# Editing a minibinder against a Leucobacter DUF2017 family protein

The starting design was a helical minibinder of 94 residues, and its target was a DUF2017 family protein from Leucobacter. All structures and binding outcomes described here came from computation, and none was measured.

Target sequence: MTTERLQRLRSEARLERDTILEHRMRDGEDPAVAVAEVPDVDELVVLALRDEMLEDRGRLAEFGLARLAARSGGPDAREHRRNADRVEFELLREIAAGVPELTLAVWRVSHDLDVD

Starting design: SKRRRIKLKFARKYIKIARSSLREYEEGDPELAKQIAEELKKKVQILAKYYTEEEAEEILSLIDEIIEGIEEGDDEKVARAVRRLVRVLERILQ

Predicted starting complex, target first:
Amino acid sequence: MTTERLQRLRSEARLERDTILEHRMRDGEDPAVAVAEVPDVDELVVLALRDEMLEDRGRLAEFGLARLAARSGGPDAREHRRNADRVEFELLREIAAGVPELTLAVWRVSHDLDVD
Amino acid sequence: SKRRRIKLKFARKYIKIARSSLREYEEGDPELAKQIAEELKKKVQILAKYYTEEEAEEILSLIDEIIEGIEEGDDEKVARAVRRLVRVLERILQ
């Protein structure tokens, strides 16, 4: 990953983050809660890279279906969540290995994907 | 109340983050463990108004002990500070 590409991804993520924060505050949420809950810039970069990797590998539909099934409330929902989380953790490890600057952000995304 | 729900939600998150800091430290990554504890401190500071001054001060002091223990390489200090922090947060959750 080039420094130039990482900077571009960060700029796009900052605009996305600002939009999300603005929306939540317009809805009356405490700014402190919004800041604490909304992913930071580098977390959004990690999520964008994850989605790009899924698309490039033809696995985006598989991941999307597993996540939808995880939300179904059916008897298999926990298994689907574990499957989706496994795929995501594999991609997140690849991101941290390929872009060391994102190691902390990868950790944050990984912990926010708890099954609870 | 909404305020209490937010307080408890983040107390549960703080426990998970503190345990993650200890886990990374024990697995031999003190730099990541320290970064995790520093991020926990920042999050507690941002949300301090949802806790009493006494609660926030105690939580932040224990996070500082975790960070100090990691910097010193003092395994027992890290583990003890994490256990105490978890106990404080579990008391808040009751």

The binder laid its first two helices across two patches of the target. At one, binder I6, F10, I46, L47 and Y50 gathered around target A32, V33, A36 and E37. Binder K9 formed a salt bridge with target E37, binder K49 and Y50 made polar contacts with target D30, and binder K43 hydrogen-bonded to the backbone of target A36.

At the other patch, binder I17, S20 and I36 rested against target W107. Binder S20 and R23 hydrogen-bonded to target H111, while binder E39 and K16 formed salt bridges with target R108 and D114, respectively.

Each variant was made from the template, meaning the best design up to that point, and compared with it by a score of predicted binding. Edits always refer to binder residues.

1. I46F put an aromatic ring in place of a helix 2 isoleucine that lay against target A32. The variant was inferior by the score and was dropped. The phenylalanine kept A32 and also reached target V35, so a wider reach did not mean better predicted binding. The ring may have fitted this surface less comfortably than the compact isoleucine.

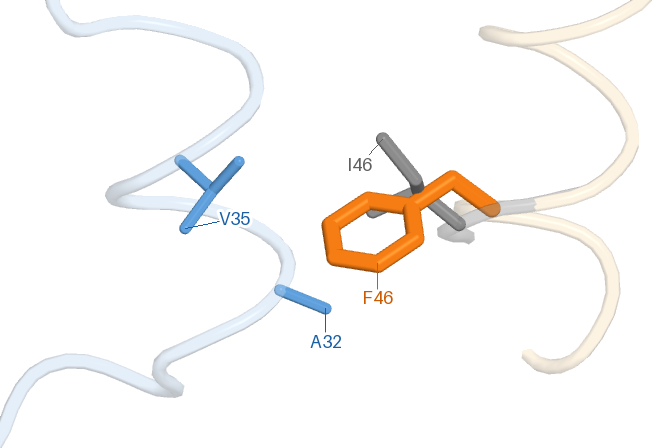
I46F is shown beside target A32 and V35, with the old side chain gray, the new one orange and target residues blue. These views use one predicted model apiece and draw its polar contacts as dashes; the text counts only contacts that most of the models share.

2. E39Y replaced a helix 2 glutamate that leaned on target R108 and formed a salt bridge with it. By the score this variant was superior, and it became the template. The tyrosine gave up the salt bridge but packed against both R108 and target W107. An aromatic ring offers a broad face to arginine and tryptophan, which was probably worth more than a charge pair competing with water.

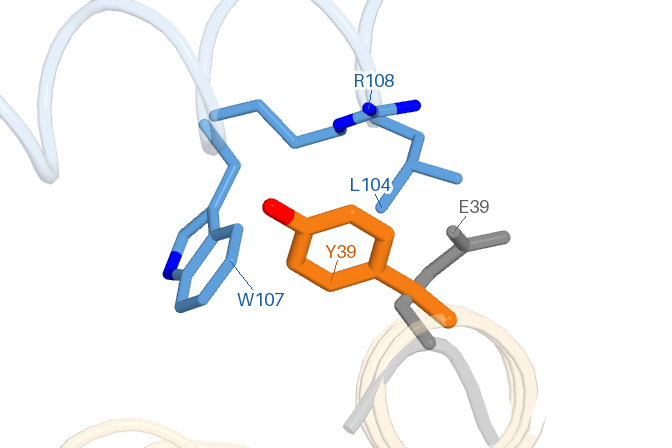
E39Y is shown with target L104, W107 and R108.

3. A81G removed the methyl group of a helix 4 alanine that had no lasting contact with the target. The score was essentially unchanged, and the edit was not kept. The glycine made no steady contact either, which suggested that this position lay outside the interface.

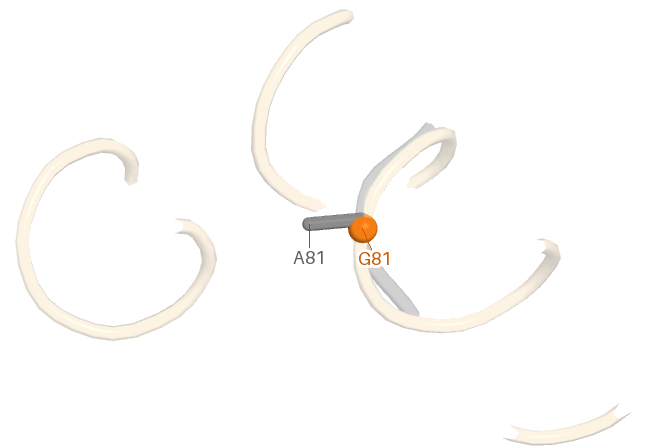
A81G is shown, with no target residue near enough to be drawn.

4. L47A shortened a helix 2 leucine that touched target A32, V33 and A36 together. The result was far inferior by the score, and the leucine stayed. The variant could not be placed on the target with confidence, so its contacts could not be read. Leucine had probably served as a hydrophobic anchor, filling a space that alanine was too small to occupy.

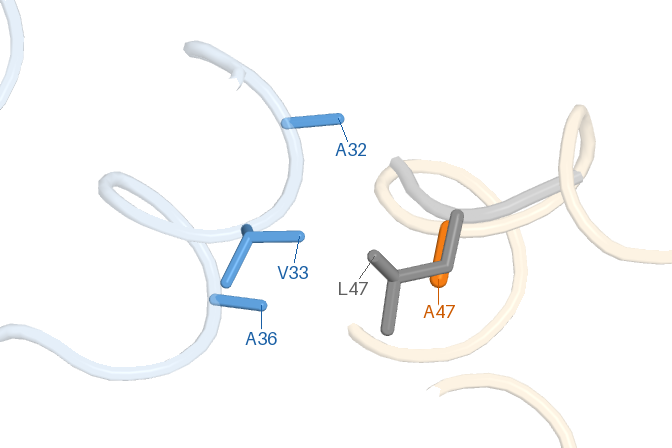
L47A is shown with target A32, V33 and A36.

5. I36K introduced a positive charge where a helix 2 isoleucine had rested on target W107. This variant proved inferior by the score and was set aside. The lysine still lay against W107, and binder K13 gained a salt bridge with target D112. A flexible, charged chain was probably a poorer partner for the tryptophan than a branched hydrocarbon, and the new salt bridge did not make up the difference.

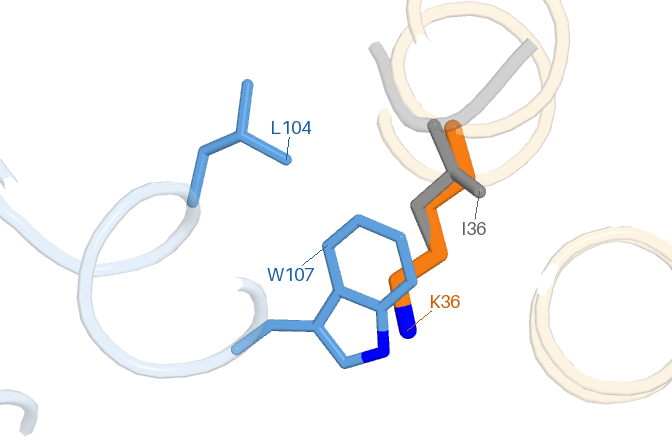
I36K is shown with target L104 and W107.

6. I46Q exchanged the isoleucine next to target A32 for a polar amide. The score judged it inferior, and the template stood. The glutamine only grazed target A32, V35 and A36, whose nonpolar side chains offered it no hydrogen bonds. Taken with I46F, this suggested that the site suited a side chain both hydrophobic and moderate in size.

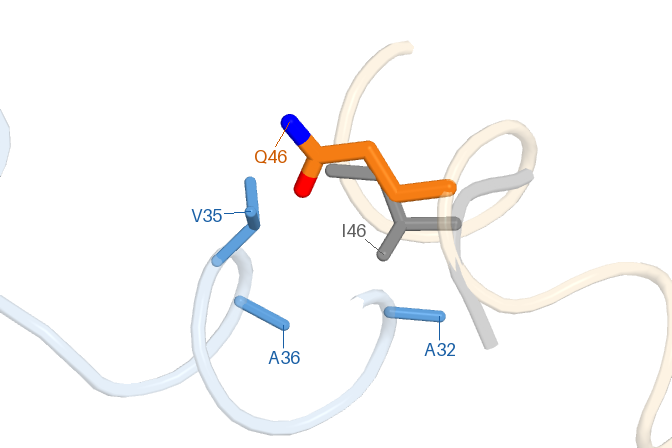
I46Q is shown with target A32, V35 and A36.

7. Q45E placed a negative charge on a helix 2 position that had no regular partner on the target. Variant and template came out about level, so the glutamine was retained. The glutamate also stayed clear of the target. Although it neighbored binder I46, it probably pointed elsewhere, since successive side chains project from a helix in different directions.

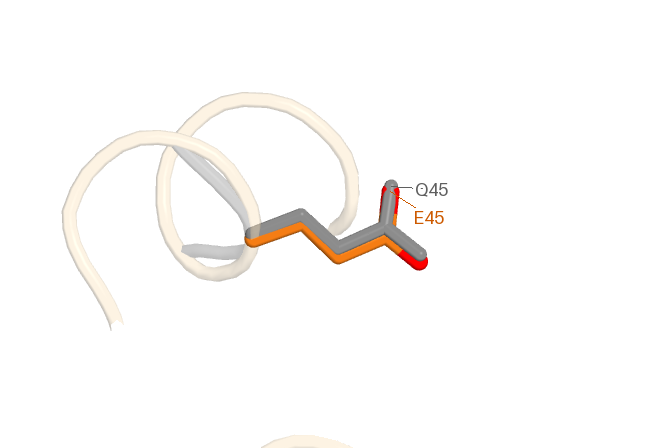
Q45E is shown, with no target residue within drawing range.

8. Y50F removed the hydroxyl from a helix 2 tyrosine that hydrogen-bonded to target D30 and packed against target V33. The score hardly moved, and the tyrosine remained in the template. The phenylalanine lost the hydrogen bond but kept the contact with V33. The hydroxyl therefore seemed to add little to predicted binding as long as the ring was present.

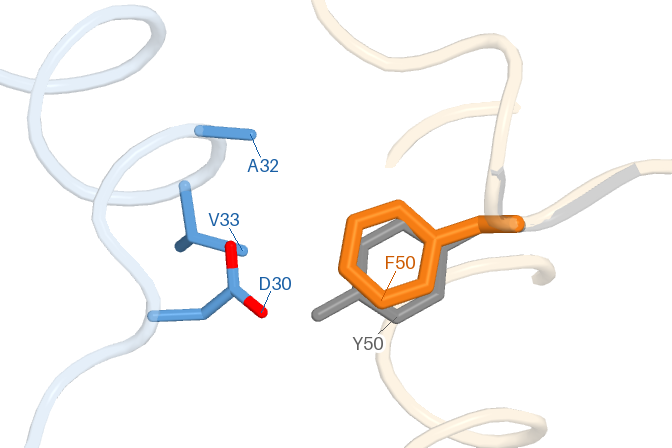
Y50F is shown with target D30, A32 and V33.

9. S20Q lengthened a helix 1 serine that, in the current template, touched target W107 but no longer H111. The variant was neither superior nor inferior by the score and was not adopted. The glutamine lay against both W107 and H111. Any benefit from the added contact may have been offset by the cost of accommodating a longer side chain.

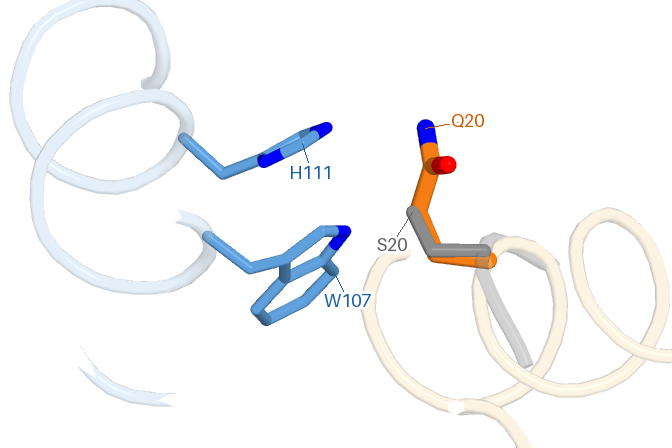
S20Q is shown with target W107 and H111.

10. I6W put the largest side chain in place of a helix 1 isoleucine that sat against target V33. By the score it was far inferior, and it was discarded. The tryptophan still touched V33, but binder F10 lost target A36 and picked up V33, while binder K13 formed a salt bridge with target E37. The extra bulk had probably pushed helix 1 out of its earlier fit.

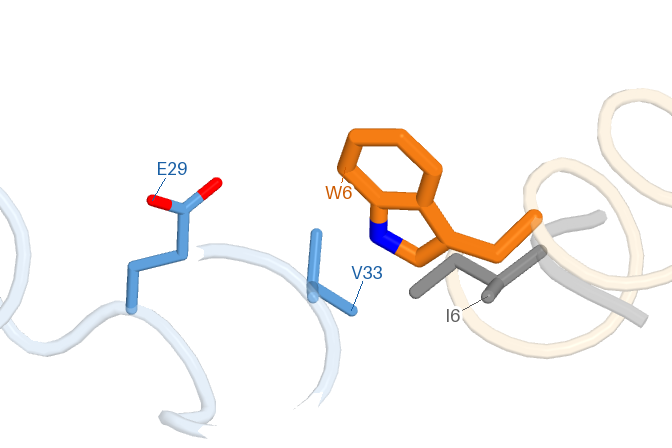
I6W is shown with target E29 and V33.

11. Y50R swapped the tyrosine that contacted target D30 and V33 for a positively charged arginine. This variant was far inferior by the score and went no further. No reliable binding arrangement emerged. Arginine could in principle have paired with D30, but the result, alongside Y50F, suggested that a ring against V33 mattered more than a polar partner for the aspartate.

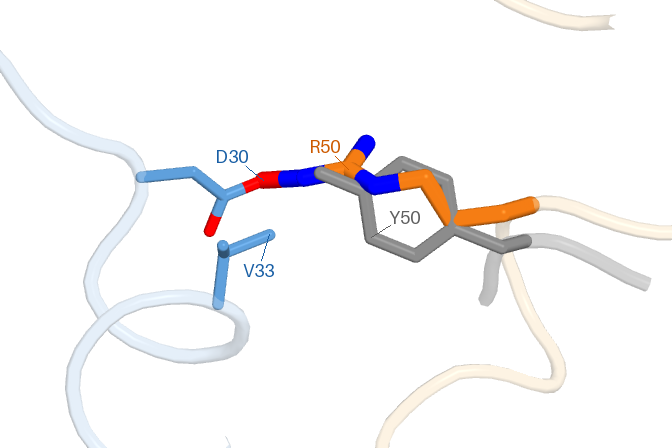
Y50R is shown with target D30 and V33.

12. Q35N trimmed one methylene from a helix 2 glutamine that touched target L104 in the template. The score showed no real difference, and the edit was left out. The asparagine kept the contact with L104, so either length of amide seemed adequate there.

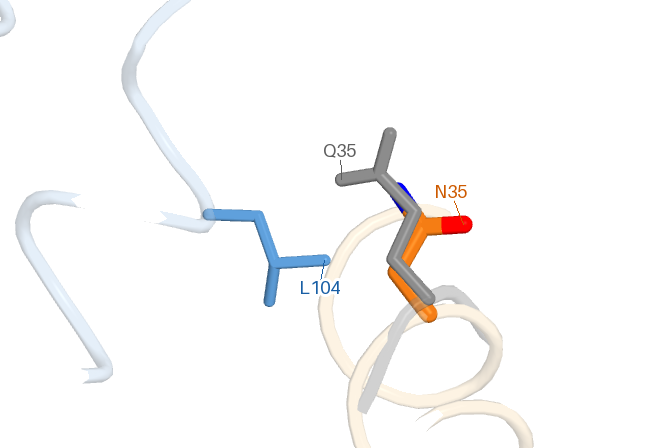
Q35N is shown with target L104.

13. S20G removed the side chain of the helix 1 serine that lay against target W107. The variant was far superior by the score and became the template, carrying E39Y with it. The glycine itself only brushed W107, but binder E24 now packed against that tryptophan and hydrogen-bonded to it. Binder Y39 left W107 and gained a hydrogen bond to target D112. Glycine usually costs a helix some stability, but here it probably made room for the tryptophan and let the surrounding residues settle into better positions, which neither serine nor glutamine had allowed.

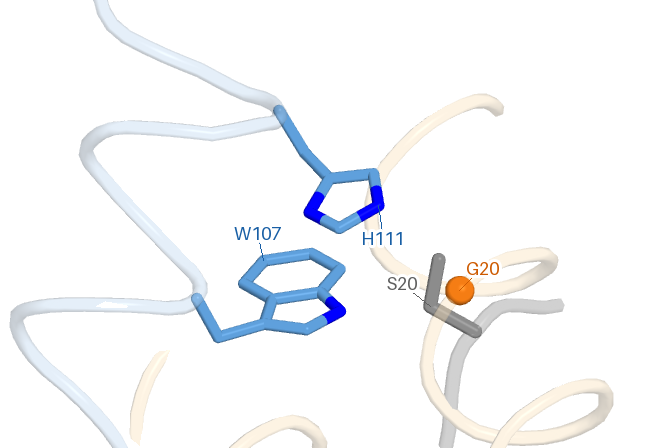
S20G is shown with target W107 and H111.

14. Y50L substituted a branched hydrocarbon for the tyrosine that met target D30 and V33. The score marked it as inferior, so the tyrosine was kept. The leucine made no sustained contact with the target. Since phenylalanine had been tolerated and arginine had not, the position appeared to need the reach and flat shape of an aromatic ring as well as its hydrophobicity.

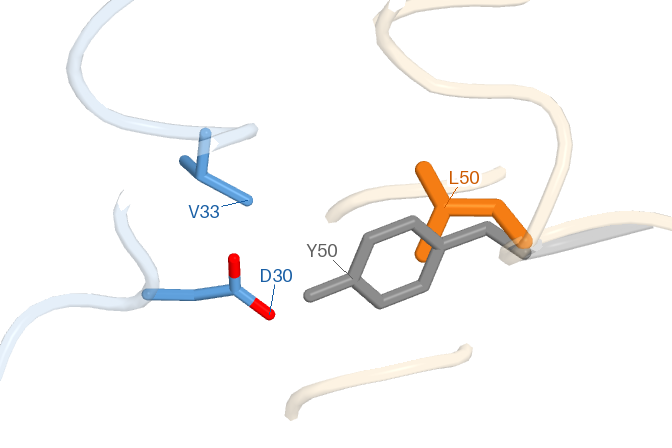
Y50L is shown with target D30 and V33.

15. F10I replaced a helix 1 phenylalanine that lay across target A36 and E37. The outcome was far inferior by the score, and the template was unchanged. The isoleucine had no steady hold on the target, and binder I6 also lost target V33. The shorter side chain probably failed to span the gap, loosening this end of helix 1.

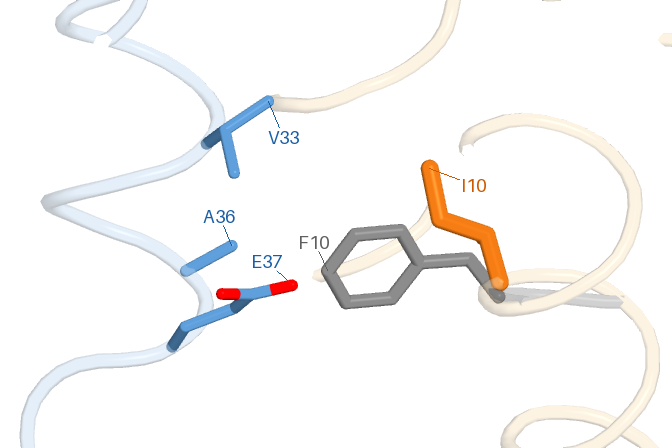
F10I is shown with target V33, A36 and E37.

16. G20V added a branched side chain where the glycine had only skimmed target W107. Against the template, it was far inferior by the score, and the glycine stayed. The valine packed against W107, but binder E24 lost both its packing and its hydrogen bond there, and binder L32 lost target T103. This supported the inference that a side chain at position 20 held the binder off the target, gaining a local contact at its neighbors' expense.

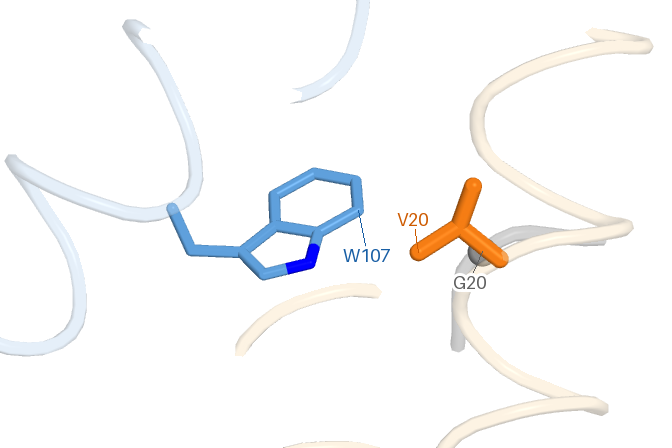
G20V is shown with target W107.

17. I36S put a small polar residue in place of the isoleucine resting on target W107. It came out far inferior by the score and was not carried forward. The serine still touched W107, but binder L32 lost target T103 and L104, and binder Y39 lost its hydrogen bond to target D112. Binder K13 paired with D112, binder I17 met target H111, and binder K16 came close to the like charge of target R81. Together with I36K, these shifts suggested that the hydrophobic bulk of isoleucine helped to seat the binder on this patch.

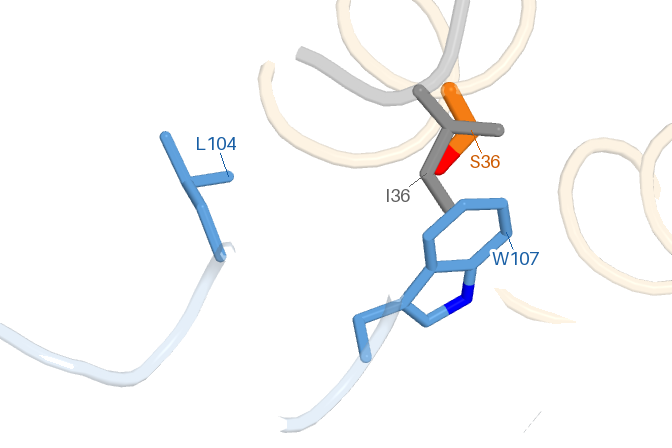
I36S is shown with target L104 and W107.

18. A48E gave a negative charge to a helix 2 position with no persistent target contact. The score was about the same, and the alanine was retained. The glutamate found no steady partner either, so this position, like binder 45, probably faced away from the interface.

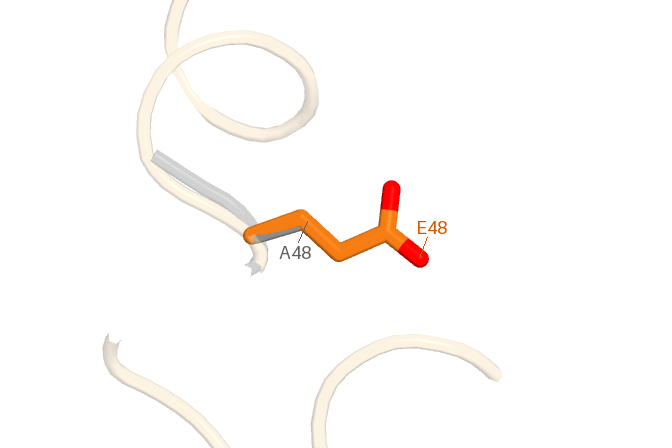
A48E is shown, with no target residue close enough to appear.

The best design overall was variant 13, which carried E39Y+S20G. It was far superior to the starting design by the score, and its interface was predicted with confidence.

Final design: SKRRRIKLKFARKYIKIARGSLREYEEGDPELAKQIAEYLKKKVQILAKYYTEEEAEEILSLIDEIIEGIEEGDDEKVARAVRRLVRVLERILQ

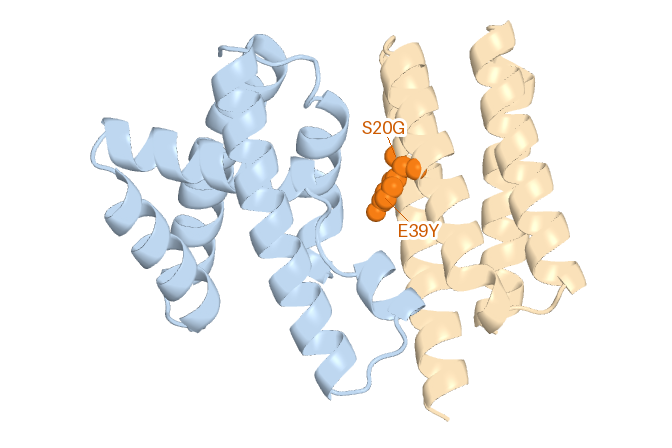
The whole final complex is shown with the target pale blue, the binder pale orange and the side chains that differ from the start as orange spheres.

At the patch around target A32, V33 and A36, the predictions favored closely fitted hydrophobic side chains on the binder: leucine at 47, isoleucine at 6 and 46, phenylalanine at 10, and an aromatic ring at 50, whose hydroxyl was dispensable. Binder K9, K43 and K49 supplied polar contacts to target E37, the A36 backbone and D30, although their value was never tested.

Around target W107, the predictions favored glycine at binder position 20, isoleucine at 36, and tyrosine at 39, where it met target R108 and D112. This arrangement had binder E24 against W107 and binder L32 against target T103, L104 and W107. Binder position 35 accepted either amide, and the edits at 45, 48 and 81 made little difference.

The changes to avoid, according to the predictions, were added bulk at binder 6 or 46, a side chain at 20, a smaller residue at 10 or 47, a polar or charged residue at 36 or 46, and loss of the ring at 50. Across both patches, predicted binding appeared to depend more on how well the surfaces fitted together than on extra contacts or salt bridges.